# Substitutions in a nanobody against a bacterial toxin

The target is a toxin, or possibly one domain of it, from a Gemmatimonadaceae bacterium. Its site combines a strand with a helical surface where hydrophobic side chains lie beside an acidic patch.

Target sequence: MLLTYVLSSVARDDLLSIWAFTADRWDEDQADVYIDAIIVRFAWLTRNAGLWHERSELGDGIHSYPEESHVIIFRAVDAKLQIIRVPHASMDLDQHVP

Starting nanobody: DVQLVESGGGSVQAGGSLRLSCAASGRTSKLKVMAWFRQAPGKEREFVVAIFLSGGITSYADSVKGRFTISVDNAKDTVYLQMNSLKPEDTAVYYCAATRWSTTSEDLMRYWGLGTQVTVSS

Predicted structure:
């Protein structure tokens, strides 16, 4: 079954913040490579529903998938993959300050 | 950084053809996708077509499949939109867009042209 993806406004803002942080710390080319890997993963997730990680503790129908140092938080709604958030893995997996 | 300039818009009778061009200049070597969007008066902007510059993979909106064809001239950093069998419903401002990321999503297009008007009369 073919799904498309859509981003929430918060998820888009997450991507822009990740880009800005990465570009400031390293450079724009590395930031583009990093963001592109996350975006390519969105498309990959639409084709690989059997590999999603259920996260029912985060909400009904919520799933996750890691990419680099971030975690993609998403759900499927009516044949679309809704990208909800893209938090840093340490914040998503650890409630303590790293 | 990157500038996009559309050209080729105009007026045509239904059933006619037009060819739009979008010339990219500046730091174009990192662009991955170039696309066309359109906006009719009083409507939201909608996706028309995109081309992934590496490999040449294309994606078309259902409403234009078989009538519109996108192509690219990498030597000039220019994409073309051949629009055949034009309908009054195709009347809109056509915008060229581009991004450095592997996506056709409007929200993730980084660079936009100012648009070119296409008018199709019945």
């Amino acid at each position: 079954m073919l799904l498309t993806y859509v981003l929430s406004s918060v998820a888009r803002d997450d991507l822009l913040s990740i880009w800005a942080f990465t570009a400031d710390r390293w450079d724009e080319d590395q930031a583009d490579v990093y963001i592109d890997a996350i975006i390519v993963r969105f498309a990959w997730l639409t084709r690989n529903a059997g590999l999603w990680h259920e996260r029912s503790e985060l909400g009904d129908g919520i799933h996750s998938y890691p990419e680099e140092s971030h975690v993609i938080i998403f759900r499927a709604v009516d044949a679309k993959l809704q990208i909800i958030r893209v938090p840093h893995a340490s914040m998503d997996l650890d409630q303590h300050v790293p | 950084d990157v500038q996009l300039v559309e050209s080729g818009g105009g007026s045509v009778q239904a059933g006619g053809s037009l060819r739009l061009s979008c010339a990219a200049s500046g730091r174009t070597s990192k662009l991955k996708v170039m696309a066309w969007f359109r906006q009719a008066p009083g409507k939201e902007r909608e996706f028309v077509v995109a081309i992934f510059l590496s490999g040449g993979i294309t994606s078309y909106a259902d409403s234009v499949k078989g009538r519109f064809t996108i192509s690219v001239d990498n030597a000039k950093d220019t994409v073309y939109l051949q629009m055949n069998s034009l309908k009054p419903e195709d009347t809109a401002v056509y915008y060229c867009a581009a991004t450095r990321w592997s996506t056709t999503s409007e929200d993730l297009m980084r660079y936009w042209g100012l648009g070119t008007q296409v008018t199709v009369s019945s």

Residues are numbered sequentially along each chain, without an antibody numbering scheme. All structures and binding effects here are computed, and none is measured.

The nanobody starts with CDR3 spanning the toxin's strand (Y5, L7) and helices (including R12, W19, I35 and I39), while basic residues in CDR1 and CDR3 meet the toxin's E28, D32 and D36. Each mutant is made from, and compared with, the best design so far, called the template. Substitutions are always in the nanobody.

## 1. S102G, T103M and L108F

In CDR3, S102 hydrogen-bonds to the toxin's D36, T103 hydrogen-bonds to Y5, and L108 rests against L7 and I39. Changing all three is predicted to impair binding severely. The mutant has no reliable placement on the toxin. Lost hydroxyls and added bulk could both matter, but their effects cannot be separated.

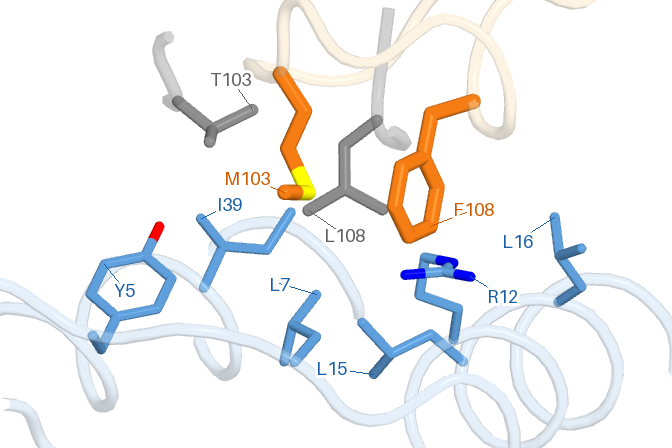
L108F and T103M near the toxin's Y5, L7 and I39, with old side chains gray, new ones orange and target residues blue. Each close-up shows one of several predicted models, with close polar atoms joined by dashes; only those that persist from model to model count as bonds in the text.

## 2. W101A

W101 in CDR3 lies against the toxin's W19, I35 and I39 and hydrogen-bonds to D32. Alanine is predicted to impair binding greatly, and the complex can no longer be modelled with confidence. The indole is probably an anchor, covering a hydrophobic patch while offering its NH to an acid. A methyl group does neither.

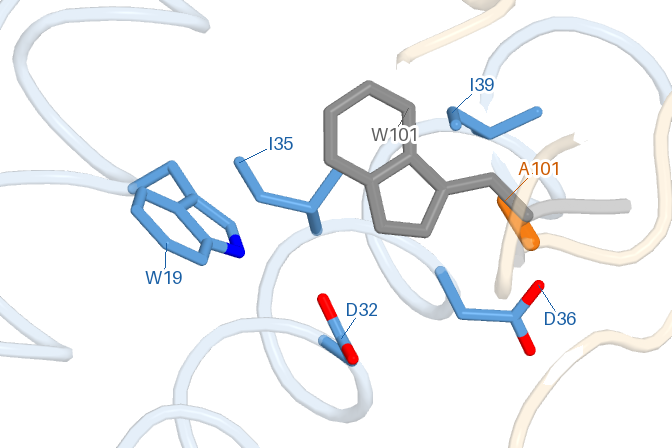
W101A with the toxin's W19, D32, I35, D36 and I39.

## 3. S102T

S102 holds the toxin's D36 through both backbone and side chain. With threonine, binding is predicted to improve, and this mutant becomes the template. T102 keeps those hydrogen bonds and also meets V40, so the likely gain is a methyl group buried without sacrificing the hydroxyl. Further along the loop, the nanobody's D107 gains a hydrogen bond to the backbone of the toxin's L7.

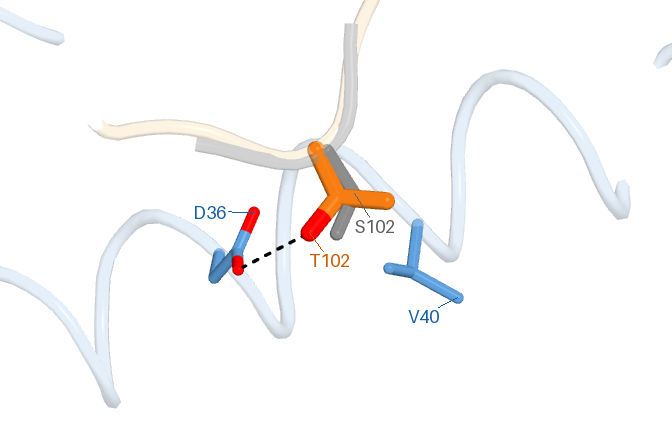
S102T beside the toxin's D36 and V40.

## 4. K30F

K30 in CDR1 forms a salt bridge with the toxin's D29. This substitution is predicted to impair binding. The phenylalanine only grazes D29, and an uncharged ring is presumably a poor replacement for lysine next to an acidic surface.

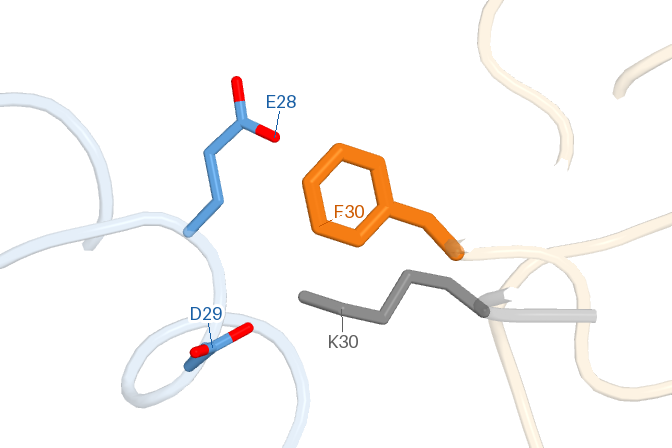
K30F near the toxin's E28 and D29.

## 5. K32H, T102K and T103Q

K32 in CDR1 forms a salt bridge with the toxin's D36. T102 engages D36 and V40, and T103 bonds to Y5. Together the substitutions are predicted to impair binding sharply, leaving no trustworthy complex. Altering both partners of D36 is a plausible cause, although T103Q may contribute too.

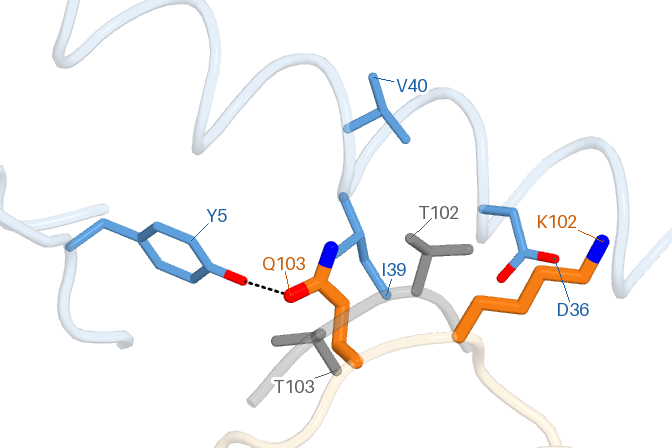
T102K and T103Q with the toxin's Y5, D36, I39 and V40.

## 6. K32N and S105A

K32 pairs with the toxin's D36, while S105 in CDR3 sits against Y5. The double mutant is predicted to impair binding. N32 makes no lasting contact and A105 only brushes Y5. The nanobody's R100 gains a salt bridge to D29, but D107 loses its bond to the toxin's L7. The missing charge at 32 may be responsible, though it is not tested alone.

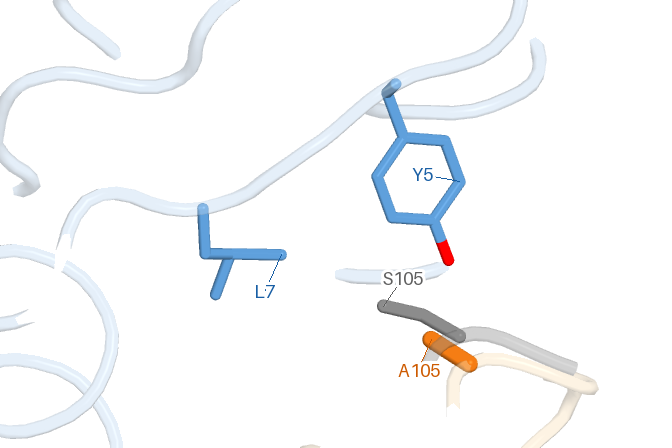
S105A beside the toxin's Y5 and L7.

## 7. I57A and D107S

I57 in CDR2 has no consistent contact with the toxin. D107 in CDR3 bonds to the backbone of L7 and, through its own backbone, to R12. The pair is predicted to improve binding, and both substitutions enter the template. A57 stays clear of the toxin, and S107 keeps only the bond to R12. The contacts do not explain the gain, though shedding a negative charge might help against an acidic target.

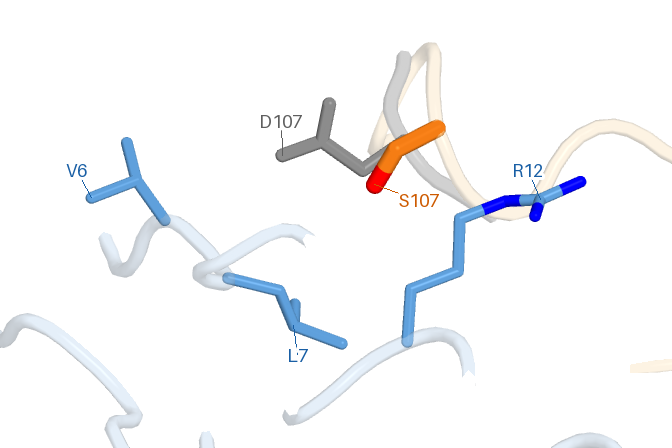
D107S with the toxin's V6, L7 and R12.

## 8. W101F, T102N and L108A

W101 covers the toxin's W19, I35 and I39 and bonds to D32. T102 engages D36 and V40, and L108 touches L7, L15 and I39. A large impairment of binding is predicted for this mutant.

The nanobody shifts position. F101 lies against L15, L16, I35 and I39 without the bond to D32, N102 keeps D36 but loses V40, and A108 scarcely reaches L7 and R12. CDR1 trades its salt bridges for new ones, from K30 to the toxin's E28 and from K32 to D32. Together, these side chains seem unable to hold the loop in its former seat.

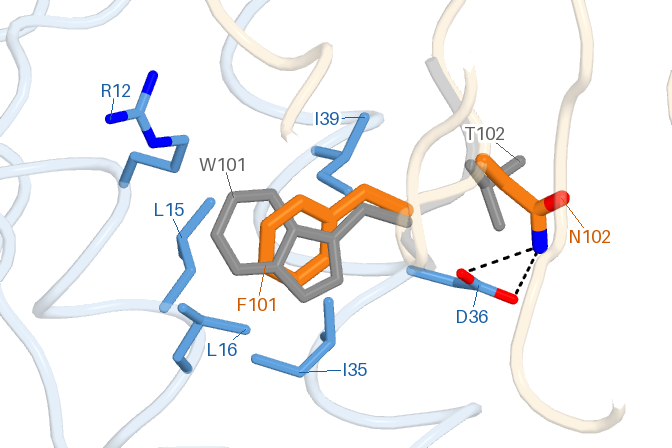
W101F and T102N near the toxin's L15, L16, I35, D36 and I39, with the old binder laid onto the new pose.

## 9. R27Y and T103W

R27 in CDR1 forms a salt bridge with the toxin's E28, and T103 hydrogen-bonds to Y5. These substitutions are predicted to impair binding heavily. Y27 makes no regular contact. W103 reaches Y5, L7, I39 and F42, and W101 picks up L16, but T102 loses V40 and L108 loses I39. The new indole may be displacing its neighbours, although the lost salt bridge could also matter.

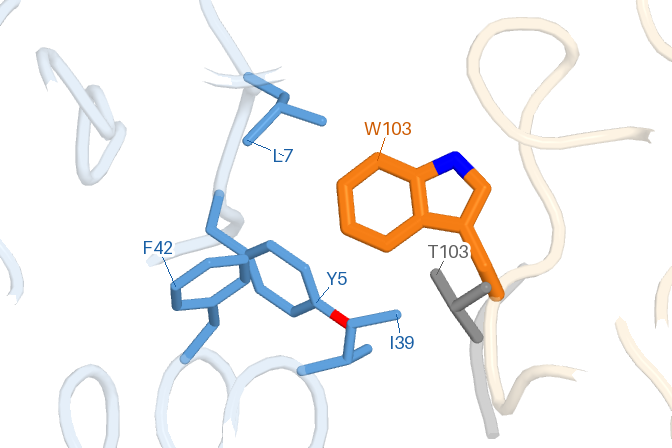
T103W among the toxin's Y5, L7, I39 and F42.

## 10. S105K

In the current template, S105 only skims the toxin's Y5 and L7. Lysine here is predicted to improve binding and is carried forward. K105 hydrogen-bonds to T4 and to the backbone of Y5, and it lies along Y5. W101 also gains contact with D36. The long side chain probably succeeds by reaching polar groups on the strand that serine cannot.

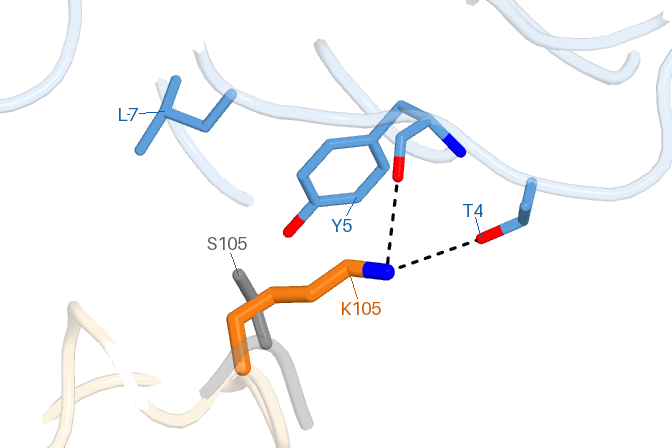
S105K beside the toxin's T4, Y5 and L7.

## 11. L108F

L108 nestles against the toxin's L7 and I39. Taken alone, the substitution is predicted to impair binding. F108 keeps both contacts and adds L15, but the nanobody loses the hydrogen bonds from T103 to Y5 and from S107 to R12, along with R110's contact with W19. In this template, the larger ring apparently fits at the expense of the surrounding loop.

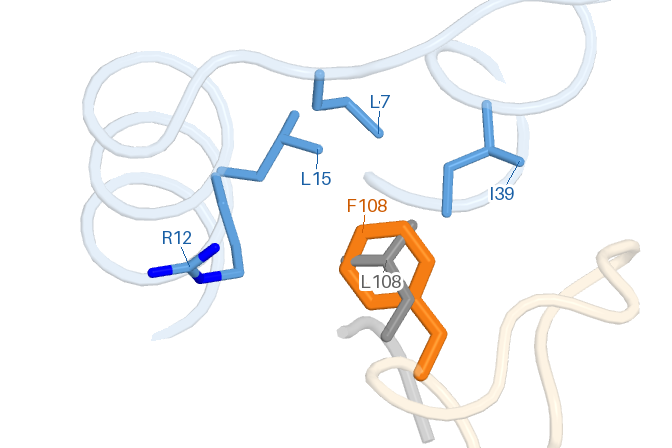
L108F with the toxin's L7, R12, L15 and I39.

## 12. R27D, W101G and K105R

R27 now just brushes the toxin's E28. W101 contacts L16, W19, D32, I35, D36 and I39, and K105 holds T4 and Y5. Binding is predicted to be badly impaired, and no dependable complex emerges. Given the result with W101A, losing the indole could suffice, so little can be learned about the other two substitutions.

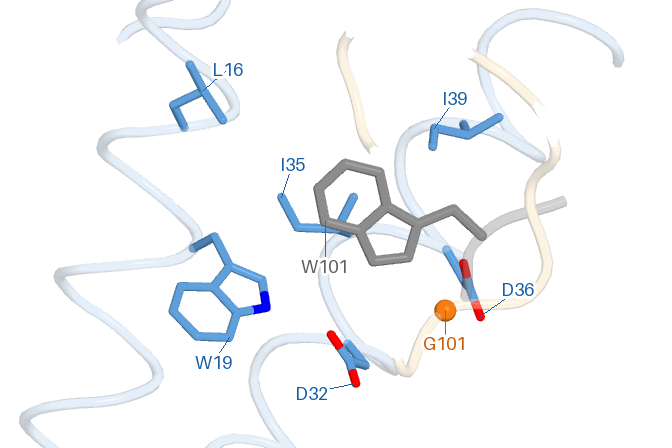
W101G with the toxin's L16, W19, D32, I35, D36 and I39.

## 13. K30H

K30 makes only a glancing contact with the toxin's D29 in this template. Histidine is predicted to impair binding. Its contact with D29 is equally faint, so the contacts offer no explanation. As with K30F, the loss of a full positive charge near the acidic patch may be what counts.

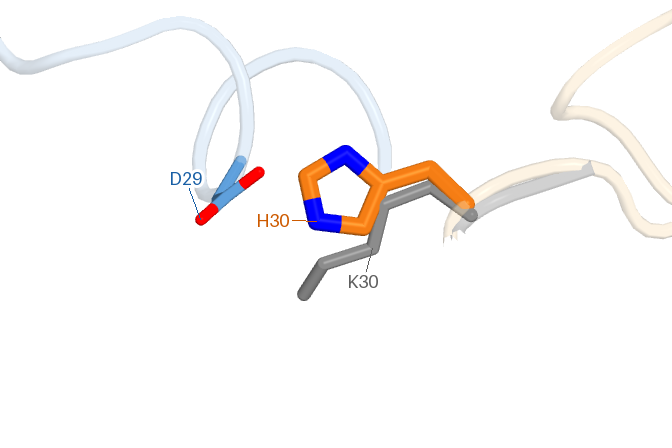
K30H near the toxin's D29.

## 14. K30E, R100K and T102Y

K30 lies close to the toxin's D29, R100 in CDR3 forms salt bridges with E28, D29 and D32, and T102 meets D36 and V40. The combination is predicted to impair binding drastically, and the nanobody's position becomes uncertain. Charge repulsion at 30, the loss of the guanidinium at 100 and crowding at 102 are all possible causes.

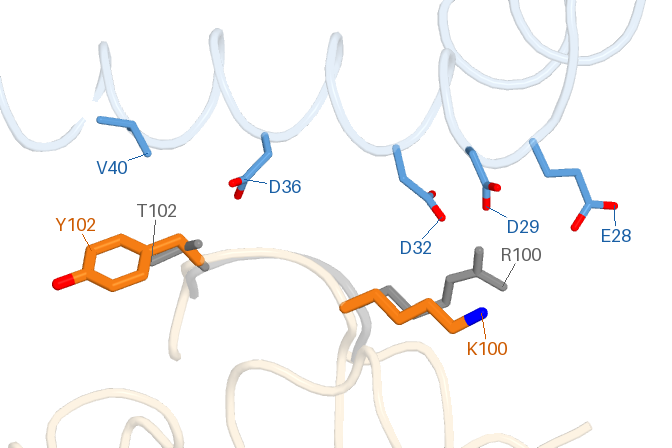
T102Y and R100K with the toxin's E28, D29, D32, D36 and V40.

## 15. V33A

V33 in CDR1 has no persistent contact with the toxin. Predicted binding is essentially unchanged by alanine, and the template keeps its valine. A33 also stays off the target, which probably explains why trimming this side chain matters so little.

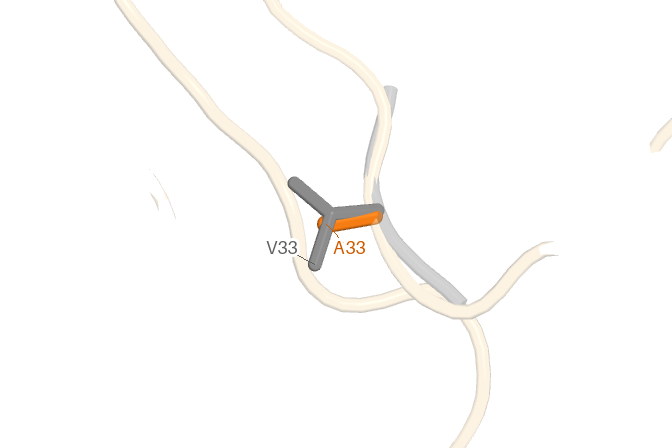
V33A, with no target residue close enough to be drawn.

## 16. S107Y and L108F

The backbone of S107 bonds to the toxin's R12, and L108 contacts L7 and I39. This pair is predicted to leave binding about the same, so the template stands.

Y107 lies against R12 without the hydrogen bond, and F108 again adds L15. T103 gains I39 and W101 bonds to the backbone of D32, while W101 and R110 both lose W19 and R100 no longer rests against D32. Since L108F alone is unfavorable in the same template, tyrosine appears to compensate, perhaps by stacking on the arginine.

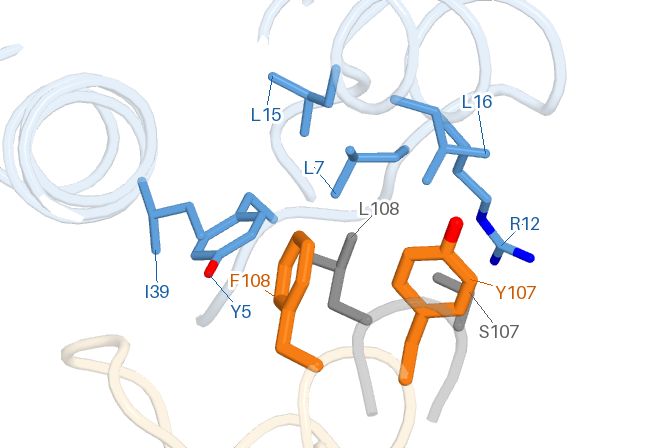
L108F and S107Y near the toxin's L7, R12, L15 and I39.

## 17. T104D, E106A and R110N

In CDR3, neither T104 nor E106 has a stable contact with the toxin, whereas R110 leans on W19 and forms a salt bridge with D32. The triple mutant is predicted to improve binding and becomes the template. None of the new residues engages the toxin consistently, so direct contacts cannot account for this. The loop's shape may benefit, but no single substitution can be credited.

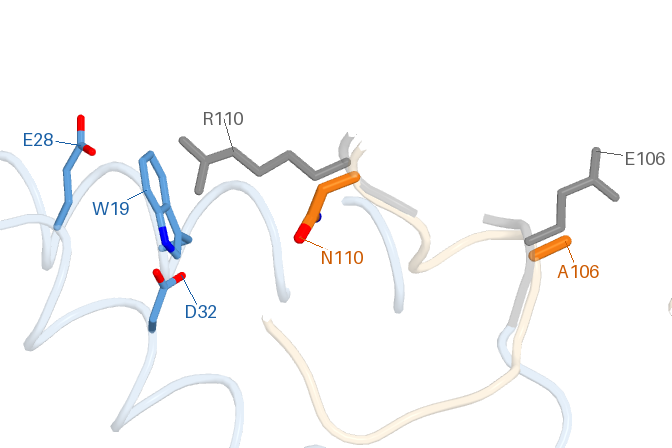
R110N and E106A, with the toxin's W19, E28 and D32.

## 18. R100Y, W101Q and L108M

R100 and W101 both engage the toxin's D32. W101 also covers W19, I35, D36 and I39, and L108 meets L7 and I39. This mutant is predicted to impair binding profoundly and yields no credible complex. Removing a salt bridge and the aromatic anchor together is the likely reason, and L108M cannot be judged separately.

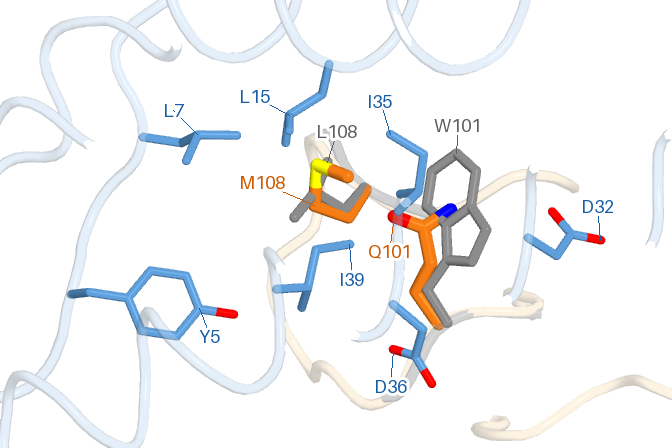
W101Q and L108M near the toxin's L7, D32, I35 and I39, with the variant laid onto the earlier design's pose.

## The final design and what the target wants

The best design is mutant 17, which carries I57A, S102T, T104D, S105K, E106A, D107S and R110N. Its interface is modelled with confidence, and its predicted binding is far better than that of the starting nanobody.

Final sequence: DVQLVESGGGSVQAGGSLRLSCAASGRTSKLKVMAWFRQAPGKEREFVVAIFLSGGATSYADSVKGRFTISVDNAKDTVYLQMNSLKPEDTAVYYCAATRWTTDKASLMNYWGLGTQVTVSS

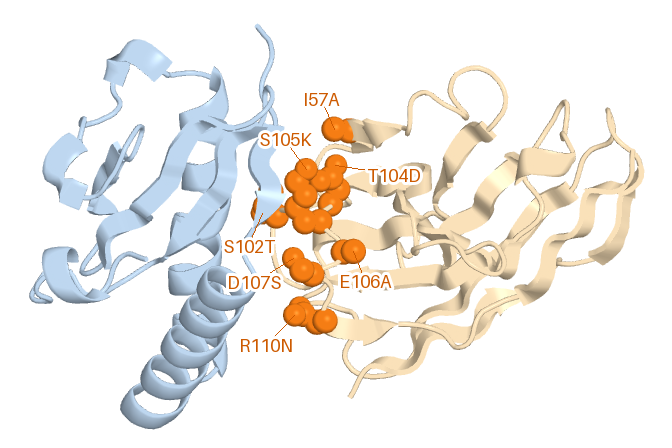
The final complex, with the target pale blue, the binder pale orange and side chains that differ from the start as orange spheres.

The predictions favor an interface carried by CDR3, with tryptophan at 101 covering the toxin's W19, I35 and I39 and bonding to D32. Threonine at 102 serves both D36 and V40, and lysine at 105 reaches T4 and Y5 on the strand. Leucine at 108 suits L7 and I39. Threonine at 103, bonded to Y5, is worth keeping, though it is never changed alone. Position 107 can hold R12 through its backbone and needs no acidic side chain.

Around this core, the predictions favor positive charges facing the toxin's acids: K30 with D29, K32 with D36, and R100 with D32. Only at 30 is this tested by single substitutions, and the salt bridge from 110 is dispensable in the final combination.

They disfavor replacing W101, removing the charge at 30, and putting phenylalanine at 108 without a compensating change. Bulky residues at 102 and 103 also appear only in mutants with much weaker predicted binding. Extra hydrophobic contact seems to pay here only when the neighbouring residues can keep their hold.